# Reading a minibinder interface on a bacterial OB-fold protein

The target is a bacterial OB-fold domain-containing protein from Brucellaceae, and the sequence shown may be just one domain of it.

Target sequence: MTSIKQYMIQFALMLGLFSLGSIDVSRAQFLDAFRARNTITADAITRTPVGTRVVLTGSIKSNVRRAQYVFQDRTGPTRVRIEREVWRGREINTKNKIEIRGRVENDVRGRFIDVYYFKIVE

Starting binder, 75 residues: SREALDAAVIDDLRYLGVHVLRMLRNDKSISEEERERIKRIFMAGLERIFAVGRARGNKEMMEVAEEFMRELREV

Computed backbone of the complex, before any changes:
């Protein structure tokens, strides 16, 4: 489980490699590799490694428990977690088409997407 | 390219910032002293990212950093 120290270490590493006014080829290559994201469909989640950052487009269909929802695209449903910090007081309905960005995670109920960003696309 | 690297930093900031805010709000094991130190360090980093965004004319970078600065002040 990732602690706040680990997030702050990652933040510090990102800042240390990111420099104002200058681009080092080594730093550029490291940051670029650090950023890899996979655009996938909901049916691919079960075969996507835990920790992978993913992008999906679809809709929220129902709330299944606190901060957890059924997200659905053309390939079917998957479970997503969207917490207060990501919602930021915004509301969507089941007709809104959204792009979500998250990390594939695992818990006792199986795989889900821990969402850190979304935008409405329709 | 520089645009791709800036986009990568923005996405990383969105990821890390959400998790830092969530833990500052919800993790009761963080002492008040640790909380204040983390807030200072994170705020300083956000200000640096904002300055780079301004220098490069990257409006998204400025907006994301500014939004996290606003939210951090409320924690």
């Amino acid at each position: 489980m990732t602690s706040i120290k680990q997030y702050m270490i990652q933040f510090a590493l990102m800042l240390g490699l990111f420099s104002l006014g200058s681009i080092d080829v080594s730093r550029a290559q490291f940051l670029d590799a650090f950023r890899a994201r996979n655009t996938i469909t909901a049916d691919a989640i079960t075969r996507t490694p835990v920790g992978t950052r993913v992008v999906l487009t679809g809709s929220i269909k129902s709330n299944v428990r606190r901060a957890q929802y059924v997200f659905q695209d053309r390939t079917g449903p998957t479970r997503v977690r969207i917490e207060r910090e990501v919602w930021r007081g915004r509301e969507i309905n089941t007709k809104n088409k959204i792009e979500i960005r998250g990390r594939v995670e695992n818990d006792v109920r199986g795989r889900f997407i821990d969402v850190y960003y979304f935008k409405i696309v329709e | 390219s520089r645009e791709a690297l800036d986009a990568a930093v923005i996405d990383d900031l969105r990821y890390l910032g959400v998790h830092v805010l969530r833990m500052l709000r919800n993790d009761k094991s963080i002492s008040e002293e640790e909380r204040e130190r983390i807030k200072r360090i994170f705020m300083a980093g956000l200000e640096r990212i904002f300055a780079v965004g301004r220098a490069r004319g990257n409006k998204e970078m400025m907006e994301v950093a500014e939004e996290f600065m606003r939210e951090l002040r409320e924690v």

The site has two kinds of surface. A helical region of the target offers hydrophobic side chains, including I4, Y7, M8, F11, M14 and F18. Beside it, target strands and loops present basic R53, R81, R101 and R103, acidic E83, E85 and D114, and aromatic Y116 and Y117. The binder has three helices. Helix 1 spans both surfaces, helix 2 meets the hydrophobic one, and helix 3 reaches target F18 and R88.

All structures and binding effects here come from a computer model, and none is measured. Each variant is made from the running best, initially the starting binder, and every substitution is in the binder.

## 1. R25A

R25A, when placed in the running best, shifts predicted binding very unfavorably.

Binder R25, on helix 1, lies against target R84 and E85 and forms a salt bridge with E85. Alanine keeps no stable contact. The salt bridge and packing are probably worth more than any repulsion between the two arginines. R25 stays.

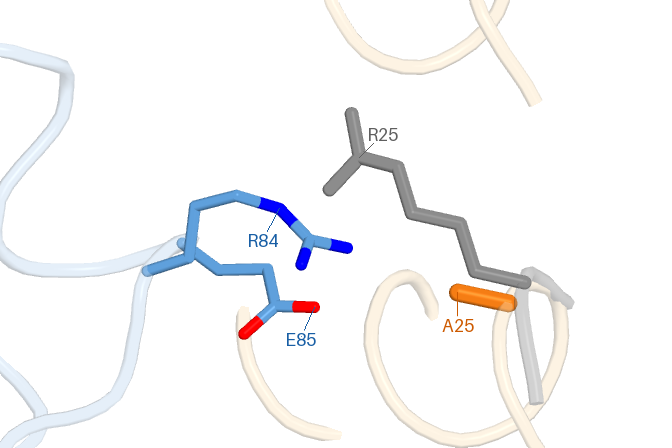
R25A beside target R84 and E85, with the old side chain in gray, the new one in orange and target residues in blue. Here and below, any dashes link polar atoms that lie close in one sampled model; the text goes by what most predictions agree on, which may be fewer bonds.

## 2. R2K, H19I and N26S

Compared with the running best, the combination of R2K, H19I and N26S is predicted to bind worse.

All three lie on helix 1. Binder R2 only grazes target I23, K2 has no lasting contact, and position 26 has none before or after. Binder H19 hydrogen-bonds to target Y7, whereas I19 can only rest against it. The salt bridge from binder R22 to target E85 also disappears, as does some nearby packing. The missing hydrogen bond is a plausible cause, but this variant cannot separate the substitutions. None is kept.

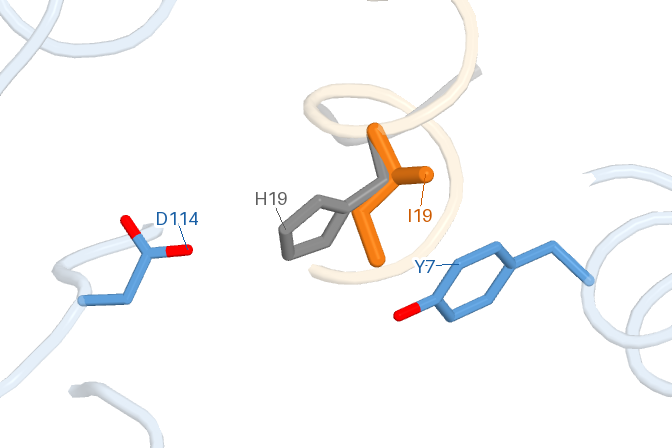
H19I with target Y7 and D114.

## 3. A8E, V18W and R22N

The variant carrying A8E, V18W and R22N is expected to bind far less tightly than the running best.

Beforehand, the backbone of binder A8 hydrogen-bonds to target R35, binder V18 touches target V86, and binder R22 forms salt bridges with target E85 and D114. Afterward, the binder cannot be placed reliably, so there are no new contacts to interpret. Added charge, added bulk or lost salt bridges could each disturb helix 1. All three substitutions are dropped.

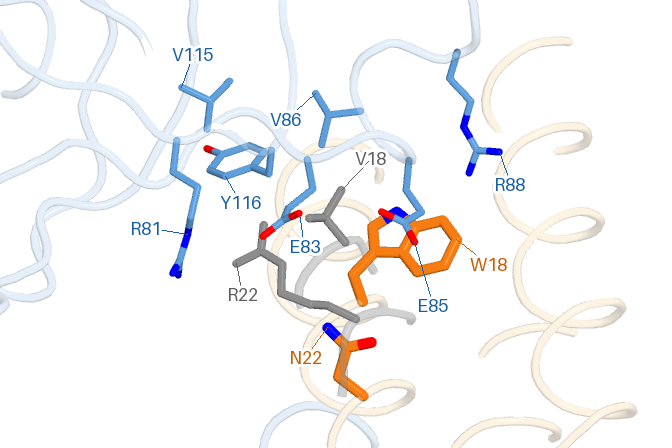
R22N and V18W among target residues including E83, E85, V86 and Y116.

## 4. E71R

On this prediction, E71R would make little difference to binding.

Binder E71, on helix 3, forms a salt bridge with target R88. Arginine still touches R88, now placing like charges together, but adds a hydrogen bond to the backbone of target E85. Elsewhere, binder D12 gains contact with target M14, and binder R22 loses its salt bridge to E85. The gains and losses may roughly cancel. The running best is unchanged.

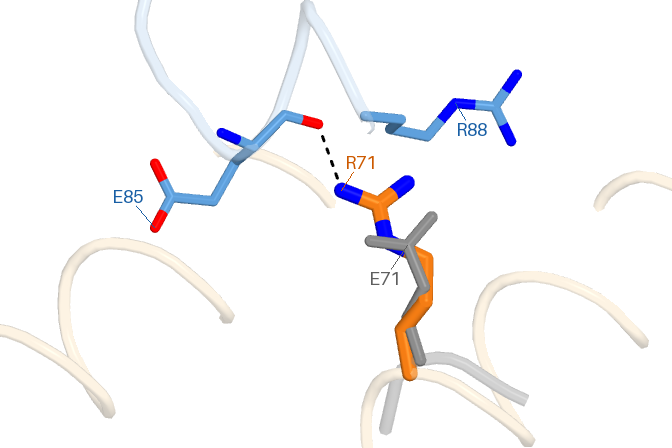
E71R with target E85 and R88.

## 5. H19F

By the model's reckoning, the H19F variant is a weaker binder than the running best.

Phenylalanine preserves contact with target Y7, but its ring has no nitrogen to make histidine's hydrogen bond. Neighboring contacts rearrange too: binder L16 trades target Y7 for M14, and binder V20 loses target M8. Both nonpolar replacements at position 19 lose the same hydrogen bond, which suggests that packing alone is insufficient here. H19 stays.

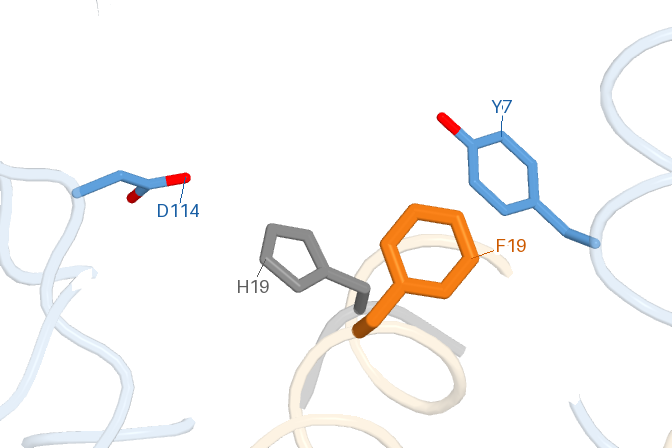
H19F with target Y7 and D114.

## 6. L16Q

Placing L16Q in the running best shifts computed binding unfavorably.

Binder L16, on helix 1, nestles among target Y7, Q10 and F11. Glutamine still reaches Y7 and F11, but binder Y15 and M23 both lose contact with Y7. A polar amide is costly to take out of water unless it finds a hydrogen-bond partner, so it probably suits these aromatic surroundings less well. Leucine is retained.

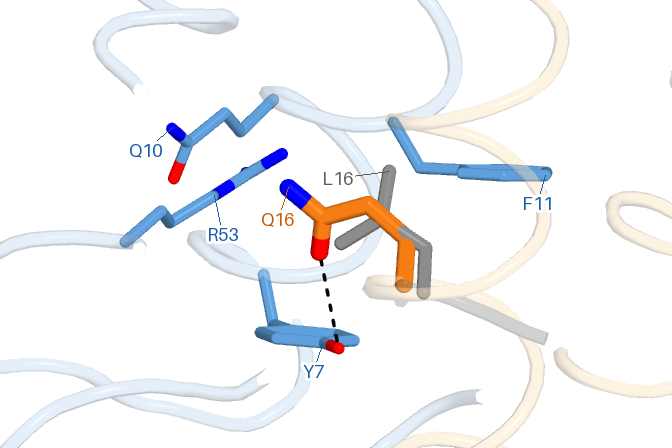
L16Q with target Y7, Q10, F11 and R53.

## 7. L5E

Against the running best, the binding prediction for L5E is worse.

Binder L5, near the start of helix 1, touches the nonpolar target residues I23, A28 and L31. Glutamate holds none of these contacts, and the binder shifts on the target. Binder Y15 now meets target F34, while Y15 and L16 both leave target Y7. A charge seems poorly suited to this hydrophobic patch, with consequences farther along the helix. L5 stays.

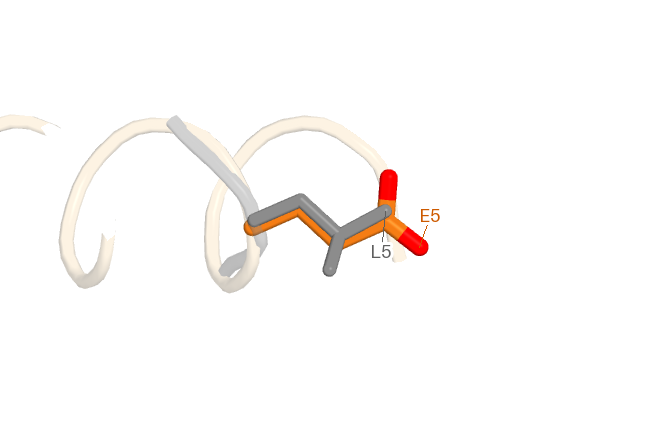
L5E, with the old binder laid onto the new pose and no target residue near enough to draw.

## 8. V18Y

The V18Y variant is expected to bind more tightly than the running best.

Binder V18, on helix 1, touches only target V86. Tyrosine keeps that contact, extends to target D114 and Y116, and hydrogen-bonds to D114. Binder R22 also gains a salt bridge with target E83 while losing some packing. The likely advantage is a ring that covers more surface and carries a hydroxyl to an acidic partner. This variant becomes the running best.

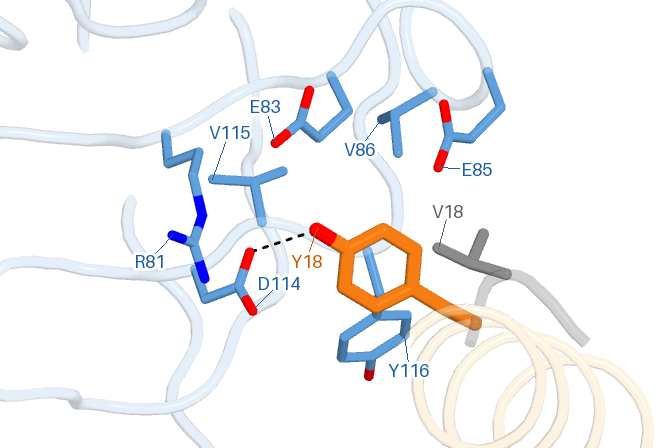
V18Y among target residues including V86, D114 and Y116.

## 9. R22D

On this prediction, R22D would make binding much weaker.

Binder R22 now pairs with target E83, although it also sits near target R81. With aspartate, the model finds no dependable arrangement of the complex. A reasonable inference is that the substitution removes a salt bridge and points a negative charge toward target E83, E85 and D114. R22 is retained.

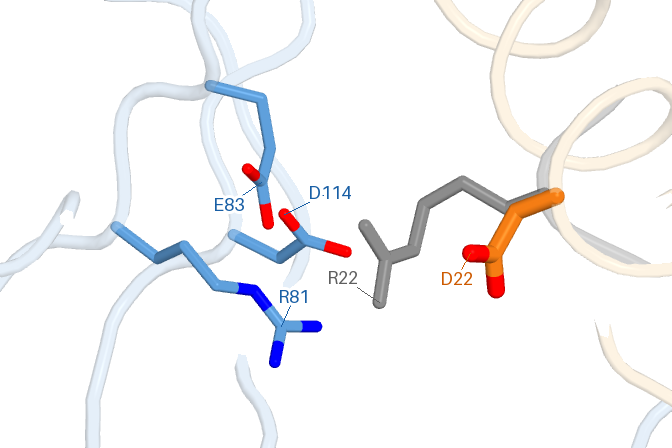
R22D laid onto the earlier design's pose, with target R81, E83 and D114.

## 10. E47R

By the model's reckoning, the E47R variant is a stronger binder than the running best.

Position 47 lies on helix 2, and neither side chain makes a persistent contact with the target. Elsewhere, binder D11 regains packing against target R37. The contacts do not explain why this substitution helps. E47R is carried forward with V18Y.

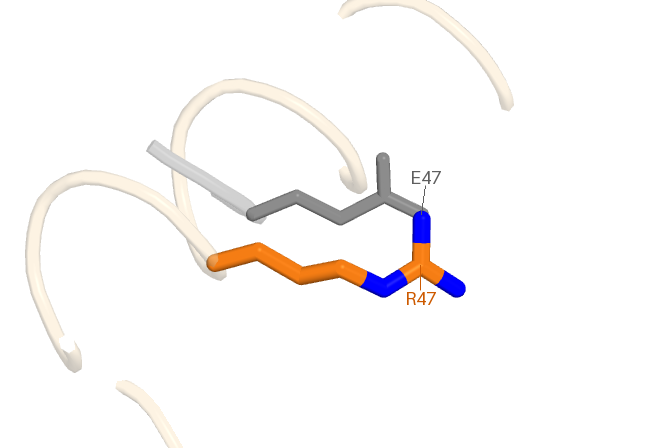
E47R, with no target residue near enough to draw.

## 11. R22V

R22V, when introduced into the running best, causes a large unfavorable shift in predicted binding.

Valine touches target E85 but cannot replace arginine's salt bridge with target E83. Because valine is neutral, repulsion from an added negative charge cannot explain every loss at this position. The long, positive side chain itself appears valuable, and R22 stays.

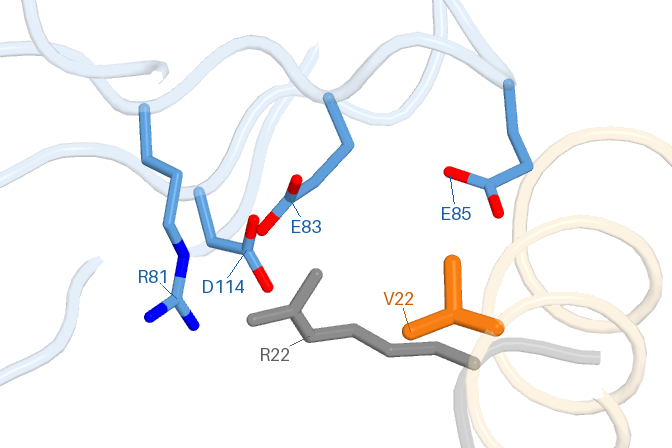
R22V with target R81, E83, E85 and D114.

## 12. Y18L

Set against the running best, Y18L is computed to bind far worse.

Binder Y18 contacts target E83, V86, D114 and Y116. Leucine touches target E85 and Y116 and has no hydroxyl to offer D114. Binder R22 also switches its salt bridging from target E83 to E85 and D114. Hydrophobic bulk alone seems insufficient, and tyrosine may also help position the neighboring arginine. Y18 is kept.

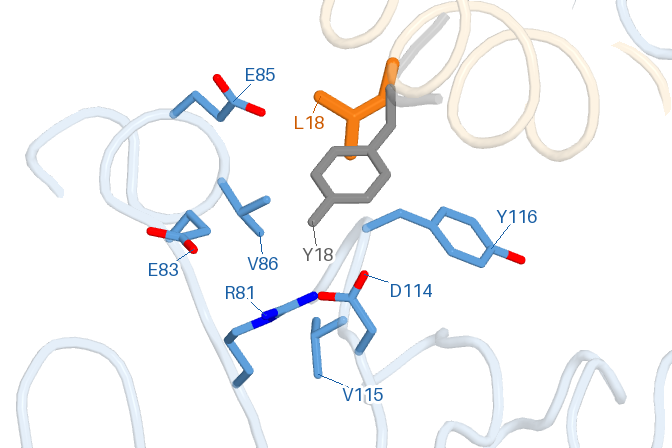
Y18L among target residues including E83, E85, V86, D114 and Y116.

## 13. M23W

The M23W variant is expected to bind about as well as the running best.

Binder M23, late in helix 1, lies across target S3, Y7 and I4. Tryptophan retains only I4, so a larger side chain need not reach more partners. Binder V20 gains contact with I4 as binder L24 loses it, suggesting that this region can rearrange at little cost. M23W is not adopted.

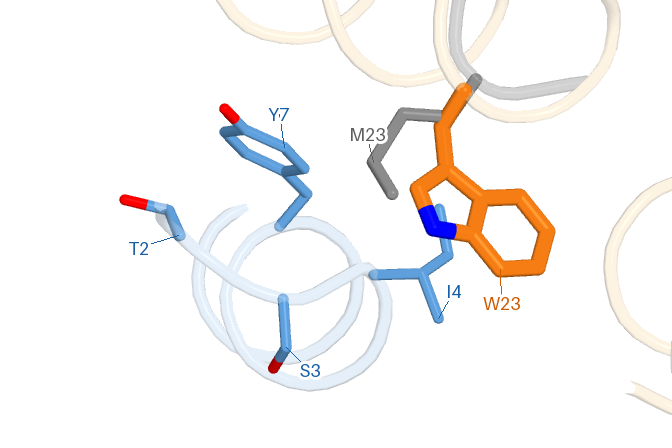
M23W with target T2, S3, I4 and Y7.

## 14. D12E, I41R and E71R

On this prediction, D12E, I41R and E71R together would make binding stronger.

On helix 1, binder D12 forms salt bridges with target R35 and R53. The longer E12 keeps R53, gives up R35, and rests against target M14 and F30. Nearby, binder L5 and A8 gain contact with target F30, and A8 also meets target F34. On helix 2, I41R reduces packing against target M8 to a glancing contact. On helix 3, E71R turns a marginal contact with target E85 into firmer packing.

Closer packing around F30 is a possible explanation, but no single substitution can take the credit. All three enter the running best.

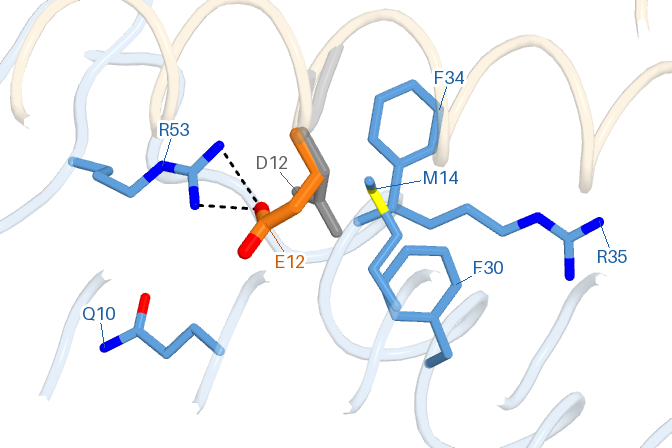
D12E among target residues including M14, F30, R35 and R53.

## 15. I49V

By the model's reckoning, the I49V variant is about as good a binder as the running best.

Binder I49, on helix 2, touches target F11, L15 and F18. Valine, shorter by one carbon, reaches only F18. The lost packing appears dispensable, perhaps because other binder residues still cover this hydrophobic surface. The running best keeps I49.

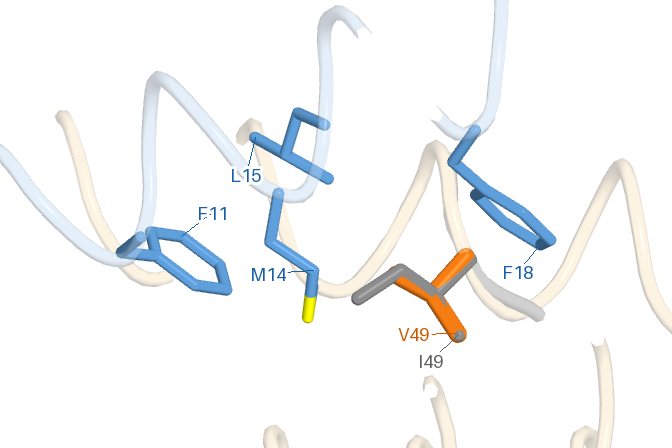
I49V with target F11, M14, L15 and F18.

## 16. L5F

L5F, when placed in the running best, leaves predicted binding about where it was.

Binder L5 now contacts target F30 and L31. Phenylalanine keeps F30 and reaches target L17, F18 and R27, while binder R56 comes close to the like-charged R27. Together with L5E, this suggests that nonpolar character matters more here than exact shape. L5F is not carried forward.

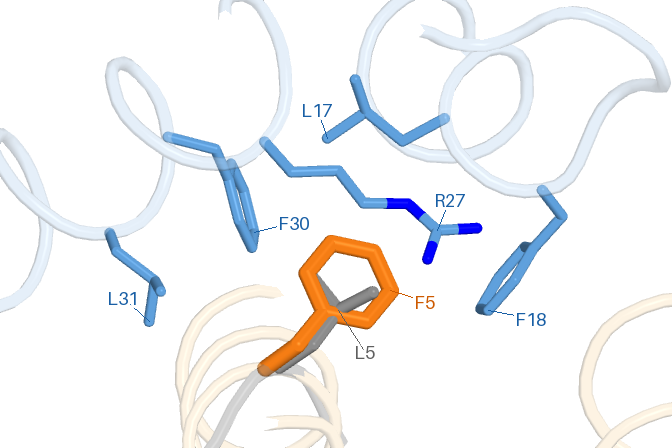
L5F with target L17, F18, R27, F30 and L31.

## 17. R41I

Compared with the running best, R41I is predicted to bind about equally well.

This reversion replaces an arginine that only brushes target M8 and F11 with an isoleucine that sits against M8. It suggests that the gain in variant 14 does not depend on I41R. E71R alone makes little difference in an earlier background, but D12E is never tested alone, so their shares remain unresolved. R41 stays.

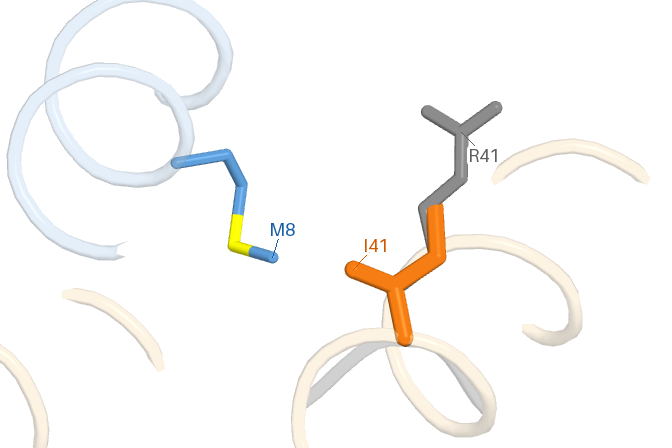
R41I with target M8.

## What this target wants from a binder

The overall best design is variant 14, which carries D12E, V18Y, I41R, E47R and E71R. It is predicted to bind far better than the starting binder, and its interface is modelled with confidence.

Final sequence: SREALDAAVIDELRYLGYHVLRMLRNDKSISEEERERIKRRFMAGLRRIFAVGRARGNKEMMEVAEEFMRRLREV

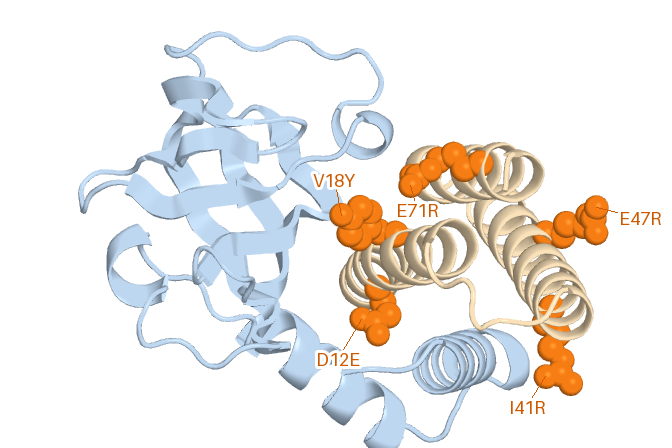
The final complex, with the target in pale blue, the binder in pale orange and side chains that differ from the start as orange spheres.

The predictions favor a helix 1 that matches both surfaces of the site. Toward the acidic patch, they favor tyrosine at binder position 18 to hydrogen-bond with target D114, and arginines at 22 and 25 to pair with target E83 and E85. Shorter nonpolar residues at these positions, or an acid at 22, bring the largest predicted losses.

Toward the target's helical region, they favor histidine at binder position 19 to hydrogen-bond with target Y7, leucine at 16, and leucine or phenylalanine at 5. The choices to avoid are a nonpolar residue at 19, a polar amide at 16 and a negative charge at 5.

The predictions also favor binder R47, for no reason evident in its contacts, and the combination containing binder E12 and R71. Binder positions 23, 41 and 49 tolerate the alternatives tried, so a visible contact does not by itself show that a side chain is essential.